Student: The target is a CBS domain-containing protein from Betaproteobacteria: MKVSDILQIKGNTLFTVTPDTSLMQAMHTMSEHDIGSLVVMEYGDLVGMLTFREIIQTLAANNGAVGTVSIRKVMDDAPLTCTMETDVDEVRRMMLARHARYLPVMDNRTLMGVISFYDVAKAVVEEQSFENRMLKAYIRDWPEERAD

The starting minibinder is: MESRKERYFDEFARRISFSRPDEEKLEKVFEIFLKQKRDAKKGGKKDGEEELEEIREVIPLLLRLAKRYGRDDGRDNDRQDRLVEELEELERQ

Modelled complex:
């Protein structure tokens, strides 16, 4: 199973912001659209990612204040990425190794989408259910061994 | 089969979940806001009315995001729930 298989099912809705967007506006965007991550783009390039982790780290460090802090100051500026051809199991390993809940999906410099740990977990569970159905059908078609 | 799906999701989510250090930071943020709300209620005005207004705006956003993205799906969230309830009560006053 490839990342492209997941994005085909999930859809290609993308939420991006610029690094000059304020953290407050980012929180509004995430809350309004009910999303857990924002990809940060500048002049067509991926420059970072913002998730709830960066938000709480900033709030904790600044005694609850956000001020006029921009995303550039608080974002993950070196997020892990994957491609449309990356194997889903490799994505799972990358997520576990880095404690990353979201990975931007890139085709060279073009943002194709975002894959979450929920997307991976759902895909793995659905794949196992399919394999179980195929195994059950295979066993059911085995010849009966009966002595007359 | 759905029960197996739920167990697999829980196992994966636990390994990659909102980590214990992240969870502790969120609880600390809730405690910071609780202290600020209680202090403002007791002592009157702070300098920086703009900061007080911003905190008022941040709290509902944080609560909504935390309920969705700040929970450990594989564990009991009792402490977080208690802090959230206390903060929501102060917001209603």
């Amino acid at each position: 199973m490839k990342v492209s298989d997941i994005l085909q099912i999930k859809g290609n809705t993308l939420f991006t912001v610029t690094p000059d967007t304020s953290l407050m506006q980012a929180m509004h965007t995430m809350s309004e659209h009910d999303i857990g991550s924002l990809v940060v783009m500048e002049y067509g390039d991926l420059v970072g990612m913002l998730t709830f982790r960066e938000i709480i780290q900033t709030l904790a460090a600044n005694n609850g204040a956000v001020g006029t802090v921009s995303i550039r100051k608080v974002m993950d500026d070196a997020p892990l990425t994957c491609t449309m051809e990356t194997d889903v199991d490799e994505v799972r390993r990358m997520m576990l190794a880095r404690h990353a809940r979201y990975l931007p999906v890139m085709d060279n410099r073009t943002l194709m989408g975002v894959i979450s740990f929920y997307d991976v977990a759902k895909a793995v569970v659905e794949e196992q259910s399919f394999e179980n159905r195929m195994l059950k059908a295979y066993i059911r078609d085995w010849p009966e061994e009966r002595a007359d | 089969m759905e029960s197996r799906k739920e167990r697999y999701f829980d196992e994966f989510a636990r390994r990659i979940s909102f980590s214990r250090p992240d969870e502790e930071k969120l609880e600390k943020v809730f405690e910071i806001f609780l202290k600020q709300k209680r202090d403002a209620k007791k002592g009157g005005k702070k300098d920086g009315e703009e900061e007080l207004e911003e905190i008022r705006e941040v709290i509902p956003l944080l609560l909504r995001l935390a309920k969705r993205y700040g929970r450990d799906d594989g564990r009991d969230n009792d402490r977080q729930d208690r802090l959230v309830e206390e903060l929501e009560e102060l917001e209603r006053q």

How does it sit?

Tutor: The structures and outcomes here are computed, and only experiments could confirm them. Binder helix 1 lays Phe12 and Ile16 against the target's Leu96 and Phe117. Helix 2 runs from target Arg53 past Ile56 to the loop at Gly64. Helix 3 sets Leu61 and Leu65 against target Met27, while Leu62, Leu65 and Tyr69 gather around target Phe52.

Student: What does E54R+L65Q do?

Tutor: It is predicted to be strongly deleterious. Originally, binder Glu54 hydrogen-bonds to the backbone of target Val66 and Gly67, and Leu65 rests against target Met27, Met30 and Phe52. The mutant cannot be placed reliably. Losing a hydrogen-bond acceptor or putting an amide on a greasy patch could each be responsible.

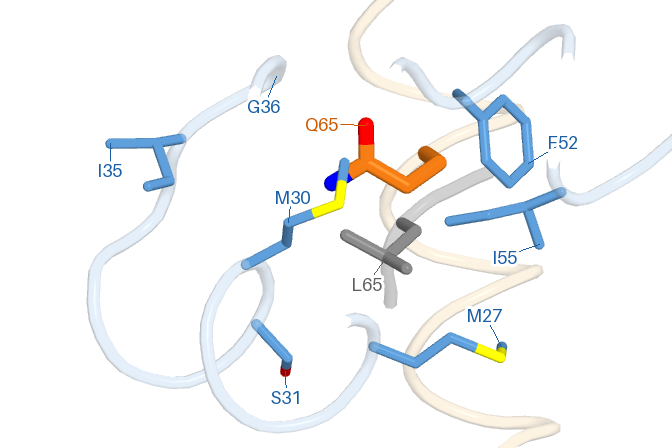
L65Q overlaid on the earlier pose, with the old side chain gray, the new one orange and target residues, including Met27, Met30 and Phe52, blue. These views use one predicted model apiece and draw its polar contacts as dashes; the text goes by what most predictions agree on, which may be fewer bonds.

Student: And K25T+R64K?

Tutor: Predicted affinity increases, making this the best design so far. Binder Lys25 touches target Gln57; the shorter, branched threonine also meets Ile56, as does binder Val29. Lys64 stays against target Ser31, hydrogen-bonding to its backbone. Closer packing around Ile56 may help, but neither swap is tested alone.

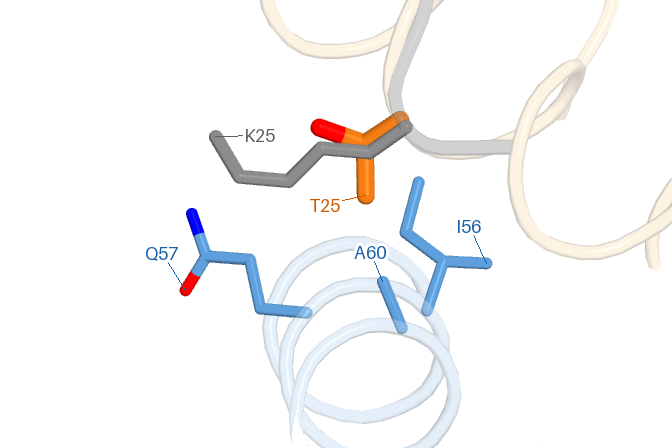
K25T beside target Ile56, Gln57 and Ala60.

Student: What if R68M+Y69R is added to that?

Tutor: Predicted affinity decreases sharply. Binder Arg68 forms a salt bridge with target Asp34, while Tyr69 hydrogen-bonds to the target backbone from Asp34 to Gly36 and leans on Phe52. No dependable pose emerges for the mutant. Methionine cannot keep the charge pair, and arginine probably replaces the ring poorly.

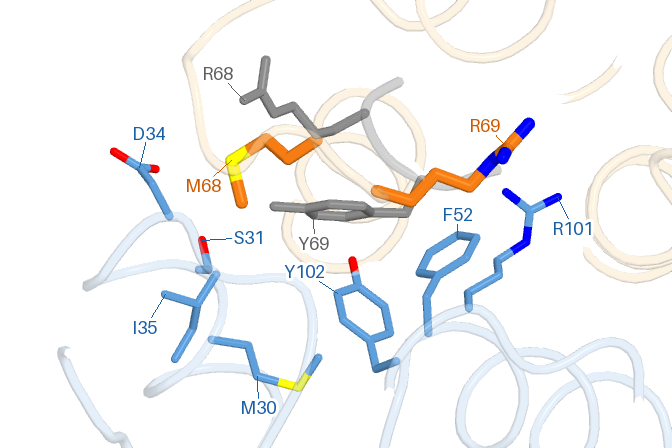
R68M+Y69R near target Asp34, Ile35 and Phe52.

Student: How about F12L+L62H?

Tutor: That pair is predicted to be highly deleterious. In the best design so far, Phe12 lies against target Arg92 and Phe117, and Leu62 against target Phe52. The mutant's placement is uncertain, but a smaller side chain at 12 and a more polar one at 62 could weaken both patches.

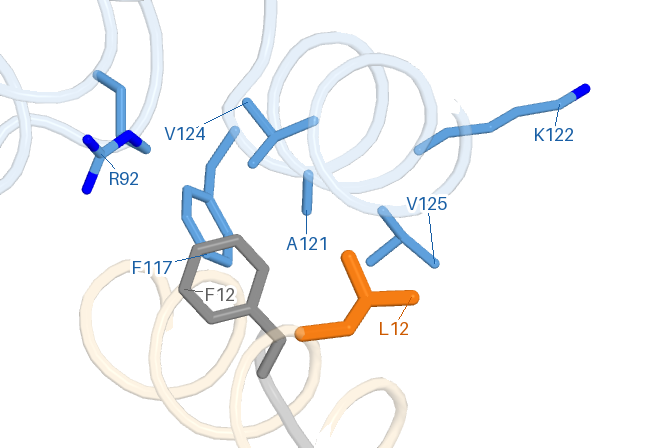
F12L overlaid on the earlier pose, near target Arg92, Phe117 and Ala121.

Student: What happens with D22E+F33L?

Tutor: It is predicted to be beneficial, and both swaps join the best design so far. Binder Asp22 pairs with target Arg53; glutamate, one carbon longer, bridges both Arg53 and Arg101. Leu33 keeps phenylalanine's contact with target Gly64. Nearby, binder Ile16 gains contacts with target His99 and Arg101, though Val29 leaves target Ile56. The added salt bridge is a plausible cause, but the swaps' effects cannot be separated.

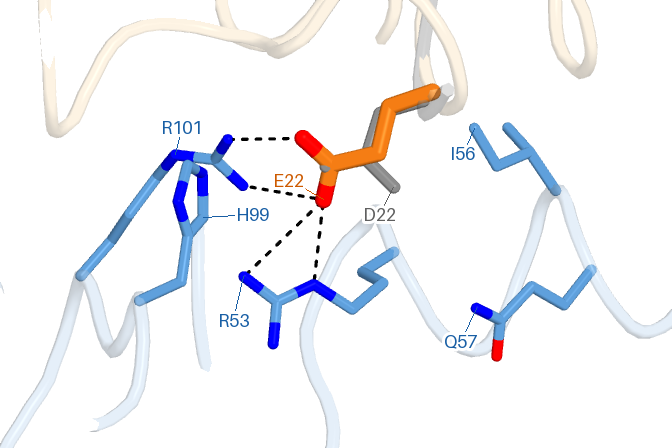
D22E with target Arg53, His99 and Arg101.

Student: And Y8E+L61F on that background?

Tutor: A large decrease in predicted affinity follows. Binder Tyr8 touches and hydrogen-bonds to target Arg92, whereas glutamate finds no lasting partner despite its complementary charge. At binder position 61, leucine meets target Met27 and His28; phenylalanine leaves His28 and reaches Met30, Phe52 and Ile55. Binder Ile16 also loses target Met95, Leu96 and His99, so losses along helix 1 may outweigh the new packing.

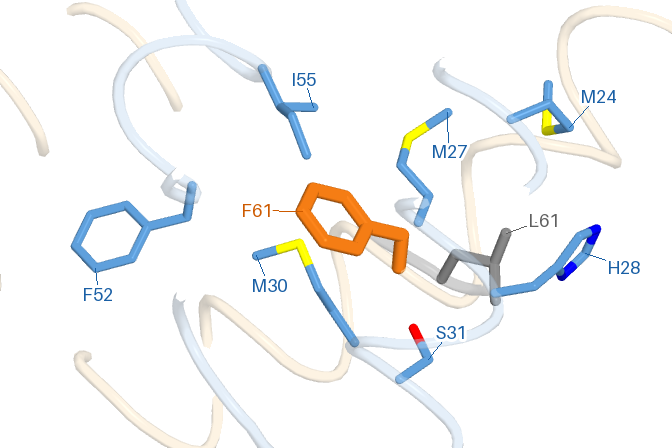
L61F among target Met27, His28, Met30 and Phe52.

Student: What about R15K+L61F?

Tutor: This too is predicted to be strongly deleterious. Lys15 keeps arginine's contact with target Leu96 and adds others, including a hydrogen bond to the Met95 backbone. Phe61 again trades target His28 for Met30 and Ile55. The binder shifts, and its Phe12 loses target Arg92 and Leu96. Both L61F mutants suggest that the bulky ring disturbs the fit, though neither isolates it.

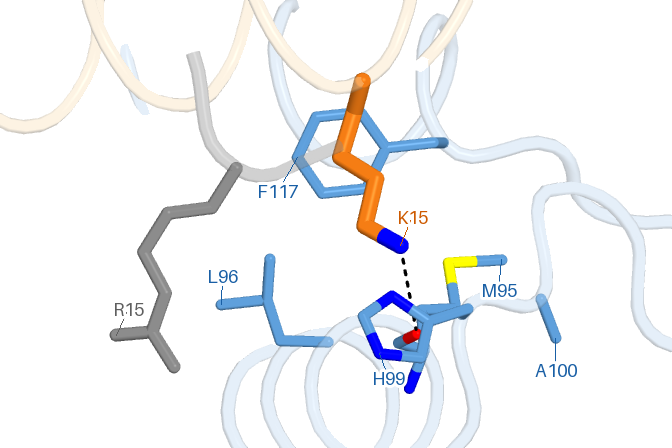
R15K near target Met95, Leu96 and Phe117, with the earlier binder overlaid on the new pose.

Student: How does E6S+L33V fare?

Tutor: Predicted affinity decreases steeply. Binder Glu6 only grazes target Ser129, and Leu33 touches target Gly64. The mutant has no trustworthy pose. Valine is shorter and suits helices less well, but these light contacts hardly explain so large an effect.

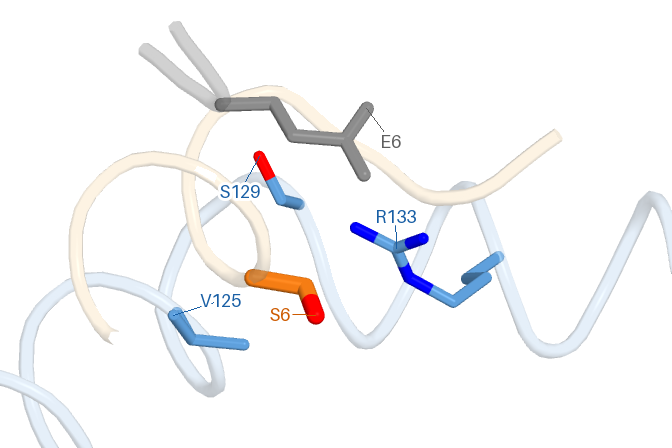
E6S overlaid on the earlier pose, near target Val125, Ser129 and Arg133.

Student: And S17Y+L61H?

Tutor: The prediction is strongly deleterious. Binder Ser17 uses its backbone to hydrogen-bond with target His99 and Arg101, and Leu61 covers target Met27 and His28. The new contacts are uncertain. Tyrosine might distort the binder's loop, or histidine might be too polar beside Met27.

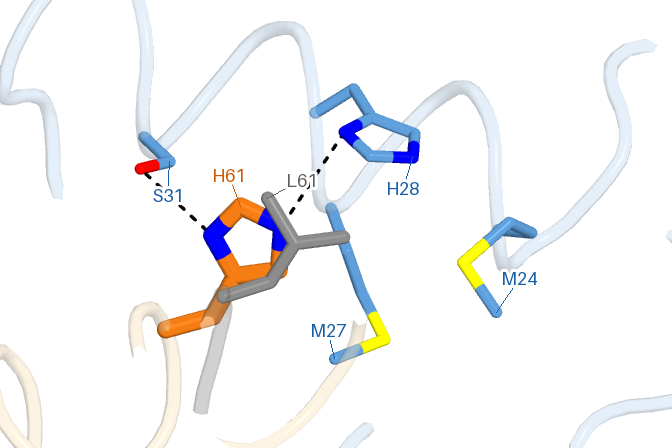
L61H beside target Met24, Met27 and His28.

Student: What does L61K+Y69Q give?

Tutor: Predicted affinity decreases greatly. The mutant finds no convincing seat. Lysine would bring charge to leucine's spot on target Met27, and glutamine, though able to hydrogen-bond, lacks the flat ring that Tyr69 lays against target Ile35, Gly36 and Phe52.

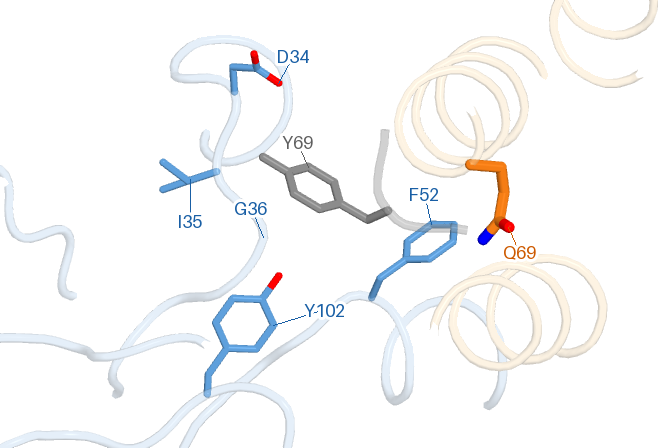
Y69Q overlaid on the earlier pose, near target Asp34, Gly36 and Phe52.

Student: How about E22I+Y69E?

Tutor: It is predicted to be very deleterious. Ile22 touches target Arg53 and Ile56 but gives up glutamate's salt bridges. Glu69 pairs with target Arg101 and hydrogen-bonds to Tyr102, abandoning tyrosine's hold on the Asp34 loop, and the binder moves. The new polar contacts apparently cannot replace the old.

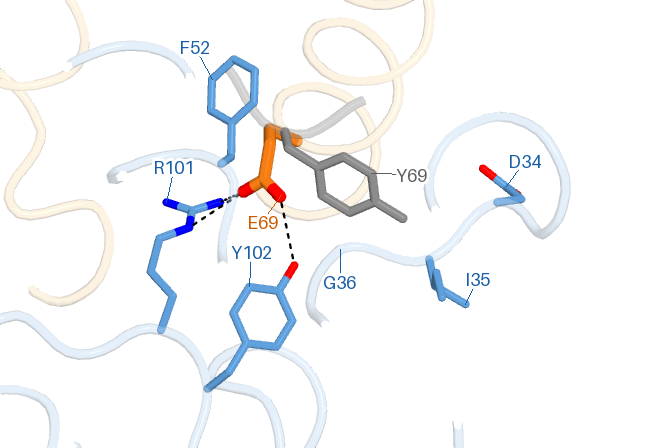
Y69E with target Asp34, Phe52, Arg101 and Tyr102.

Student: And K5L+I32M?

Tutor: Predicted affinity decreases, though less severely. Binder Lys5 meets target Val124 and Gln128; leucine keeps only Gln128. Met32 retains isoleucine's contact with target Asn63 and adds Ala60, while binder Leu65 loses target Ser31. These small changes offer no clear explanation.

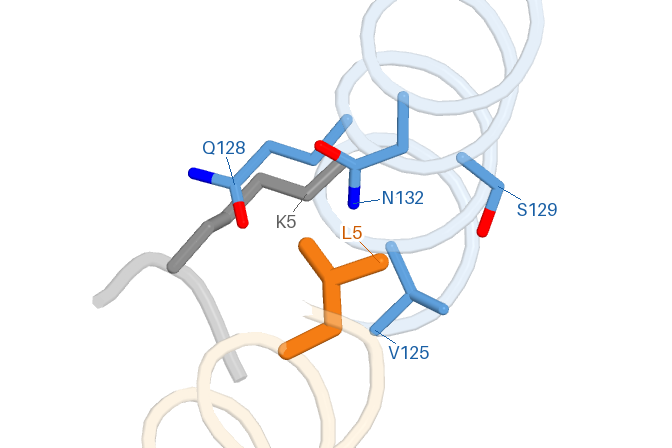
K5L near target Val125 and Gln128, with the earlier binder overlaid on the new pose.

Student: What comes of L33S+L65V?

Tutor: The swaps are predicted to be highly deleterious. Binder Leu33 reaches target Gly64, and Leu65 fills the space among target Met27, Met30, Ser31 and Phe52. The mutant's pose is unresolved, but both replacements are shorter and might leave gaps.

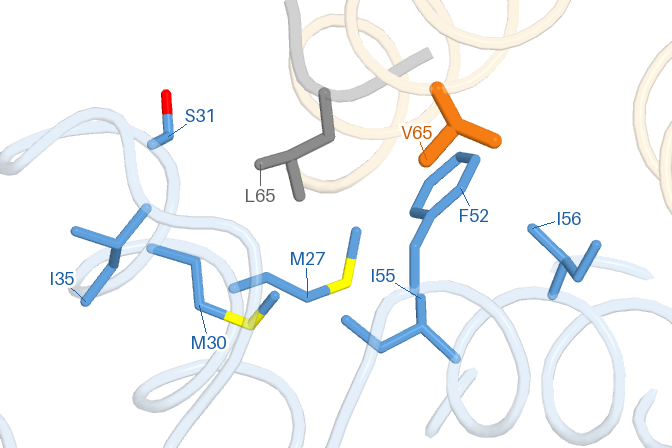
L65V overlaid on the earlier pose, among target Met27, Met30 and Phe52.

Student: And L65Q+Y69I?

Tutor: There is a large decrease in predicted affinity. Gln65 hydrogen-bonds to the backbone of target Ile35 but loses leucine's contacts with Met27, Met30 and Ser31. Ile69 keeps only target Phe52, having no hydroxyl for the Asp34 loop. The new hydrogen bond seems poor compensation.

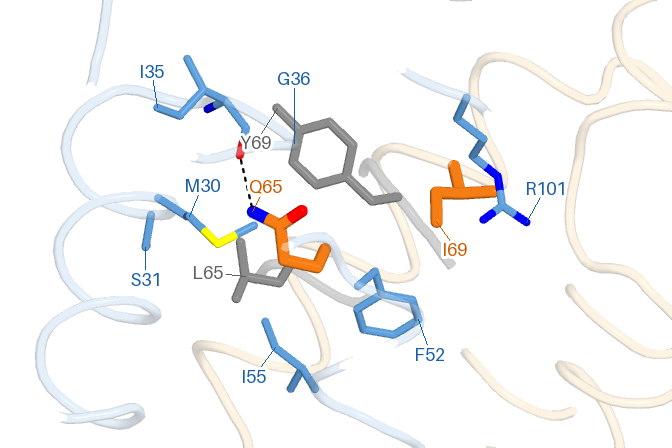
L65Q+Y69I near target Met30, Ile35 and Phe52.

Student: What about F12E+Y69I?

Tutor: It is predicted to be strongly deleterious. Binder Phe12 nestles among target Arg92, Leu96, Phe117, Val120 and Ala121, a mostly nonpolar patch that glutamate merely brushes. Ile69 touches target Phe52 and Arg101 but loses the Asp34 loop. New salt bridges from binder Arg71 and Asp73 apparently cannot offset losing both rings.

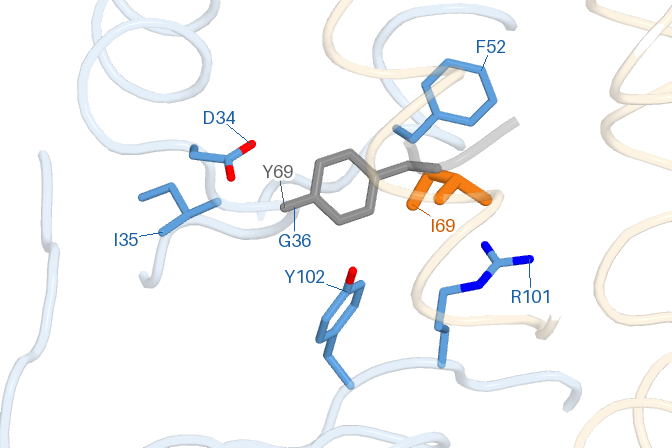
Y69I beside target Asp34, Phe52 and Arg101.

Student: Which design is best overall?

Tutor: The one carrying D22E+K25T+F33L+R64K, which has a confidently modelled interface and higher predicted affinity than the start: MESRKERYFDEFARRISFSRPEEETLEKVFEILLKQKRDAKKGGKKDGEEELEEIREVIPLLLKLAKRYGRDDGRDNDRQDRLVEELEELERQ

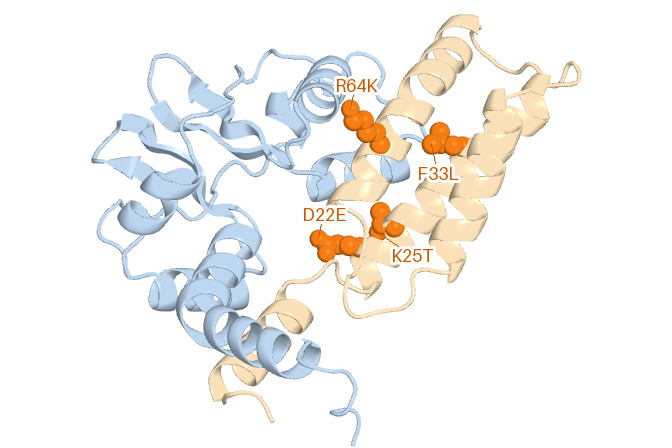
The final complex, with the target pale blue, the binder pale orange and side chains that differ from the start as orange spheres.

Student: So what does this target want from a binder?

Tutor: Because the swaps come in pairs, each position's role is an inference. The predictions favor an aromatic ring at binder position 12 against target Leu96 and Phe117, and leucines at 61, 62 and 65 over target Met27, Met30 and Phe52. They favor tyrosine at 69, which both packs and hydrogen-bonds at the target's Asp34 loop.

Around that core, they favor binder Glu22 between target Arg53 and Arg101, together with Thr25, Leu33 and Lys64. They also favor keeping binder Tyr8 by target Arg92, Glu54 by the target's Val66 backbone, and Arg68 by target Asp34. They disfavor polar or shorter side chains in the hydrophobic core, a bulky ring at 61, and replacing Tyr69, even when new contacts appear elsewhere.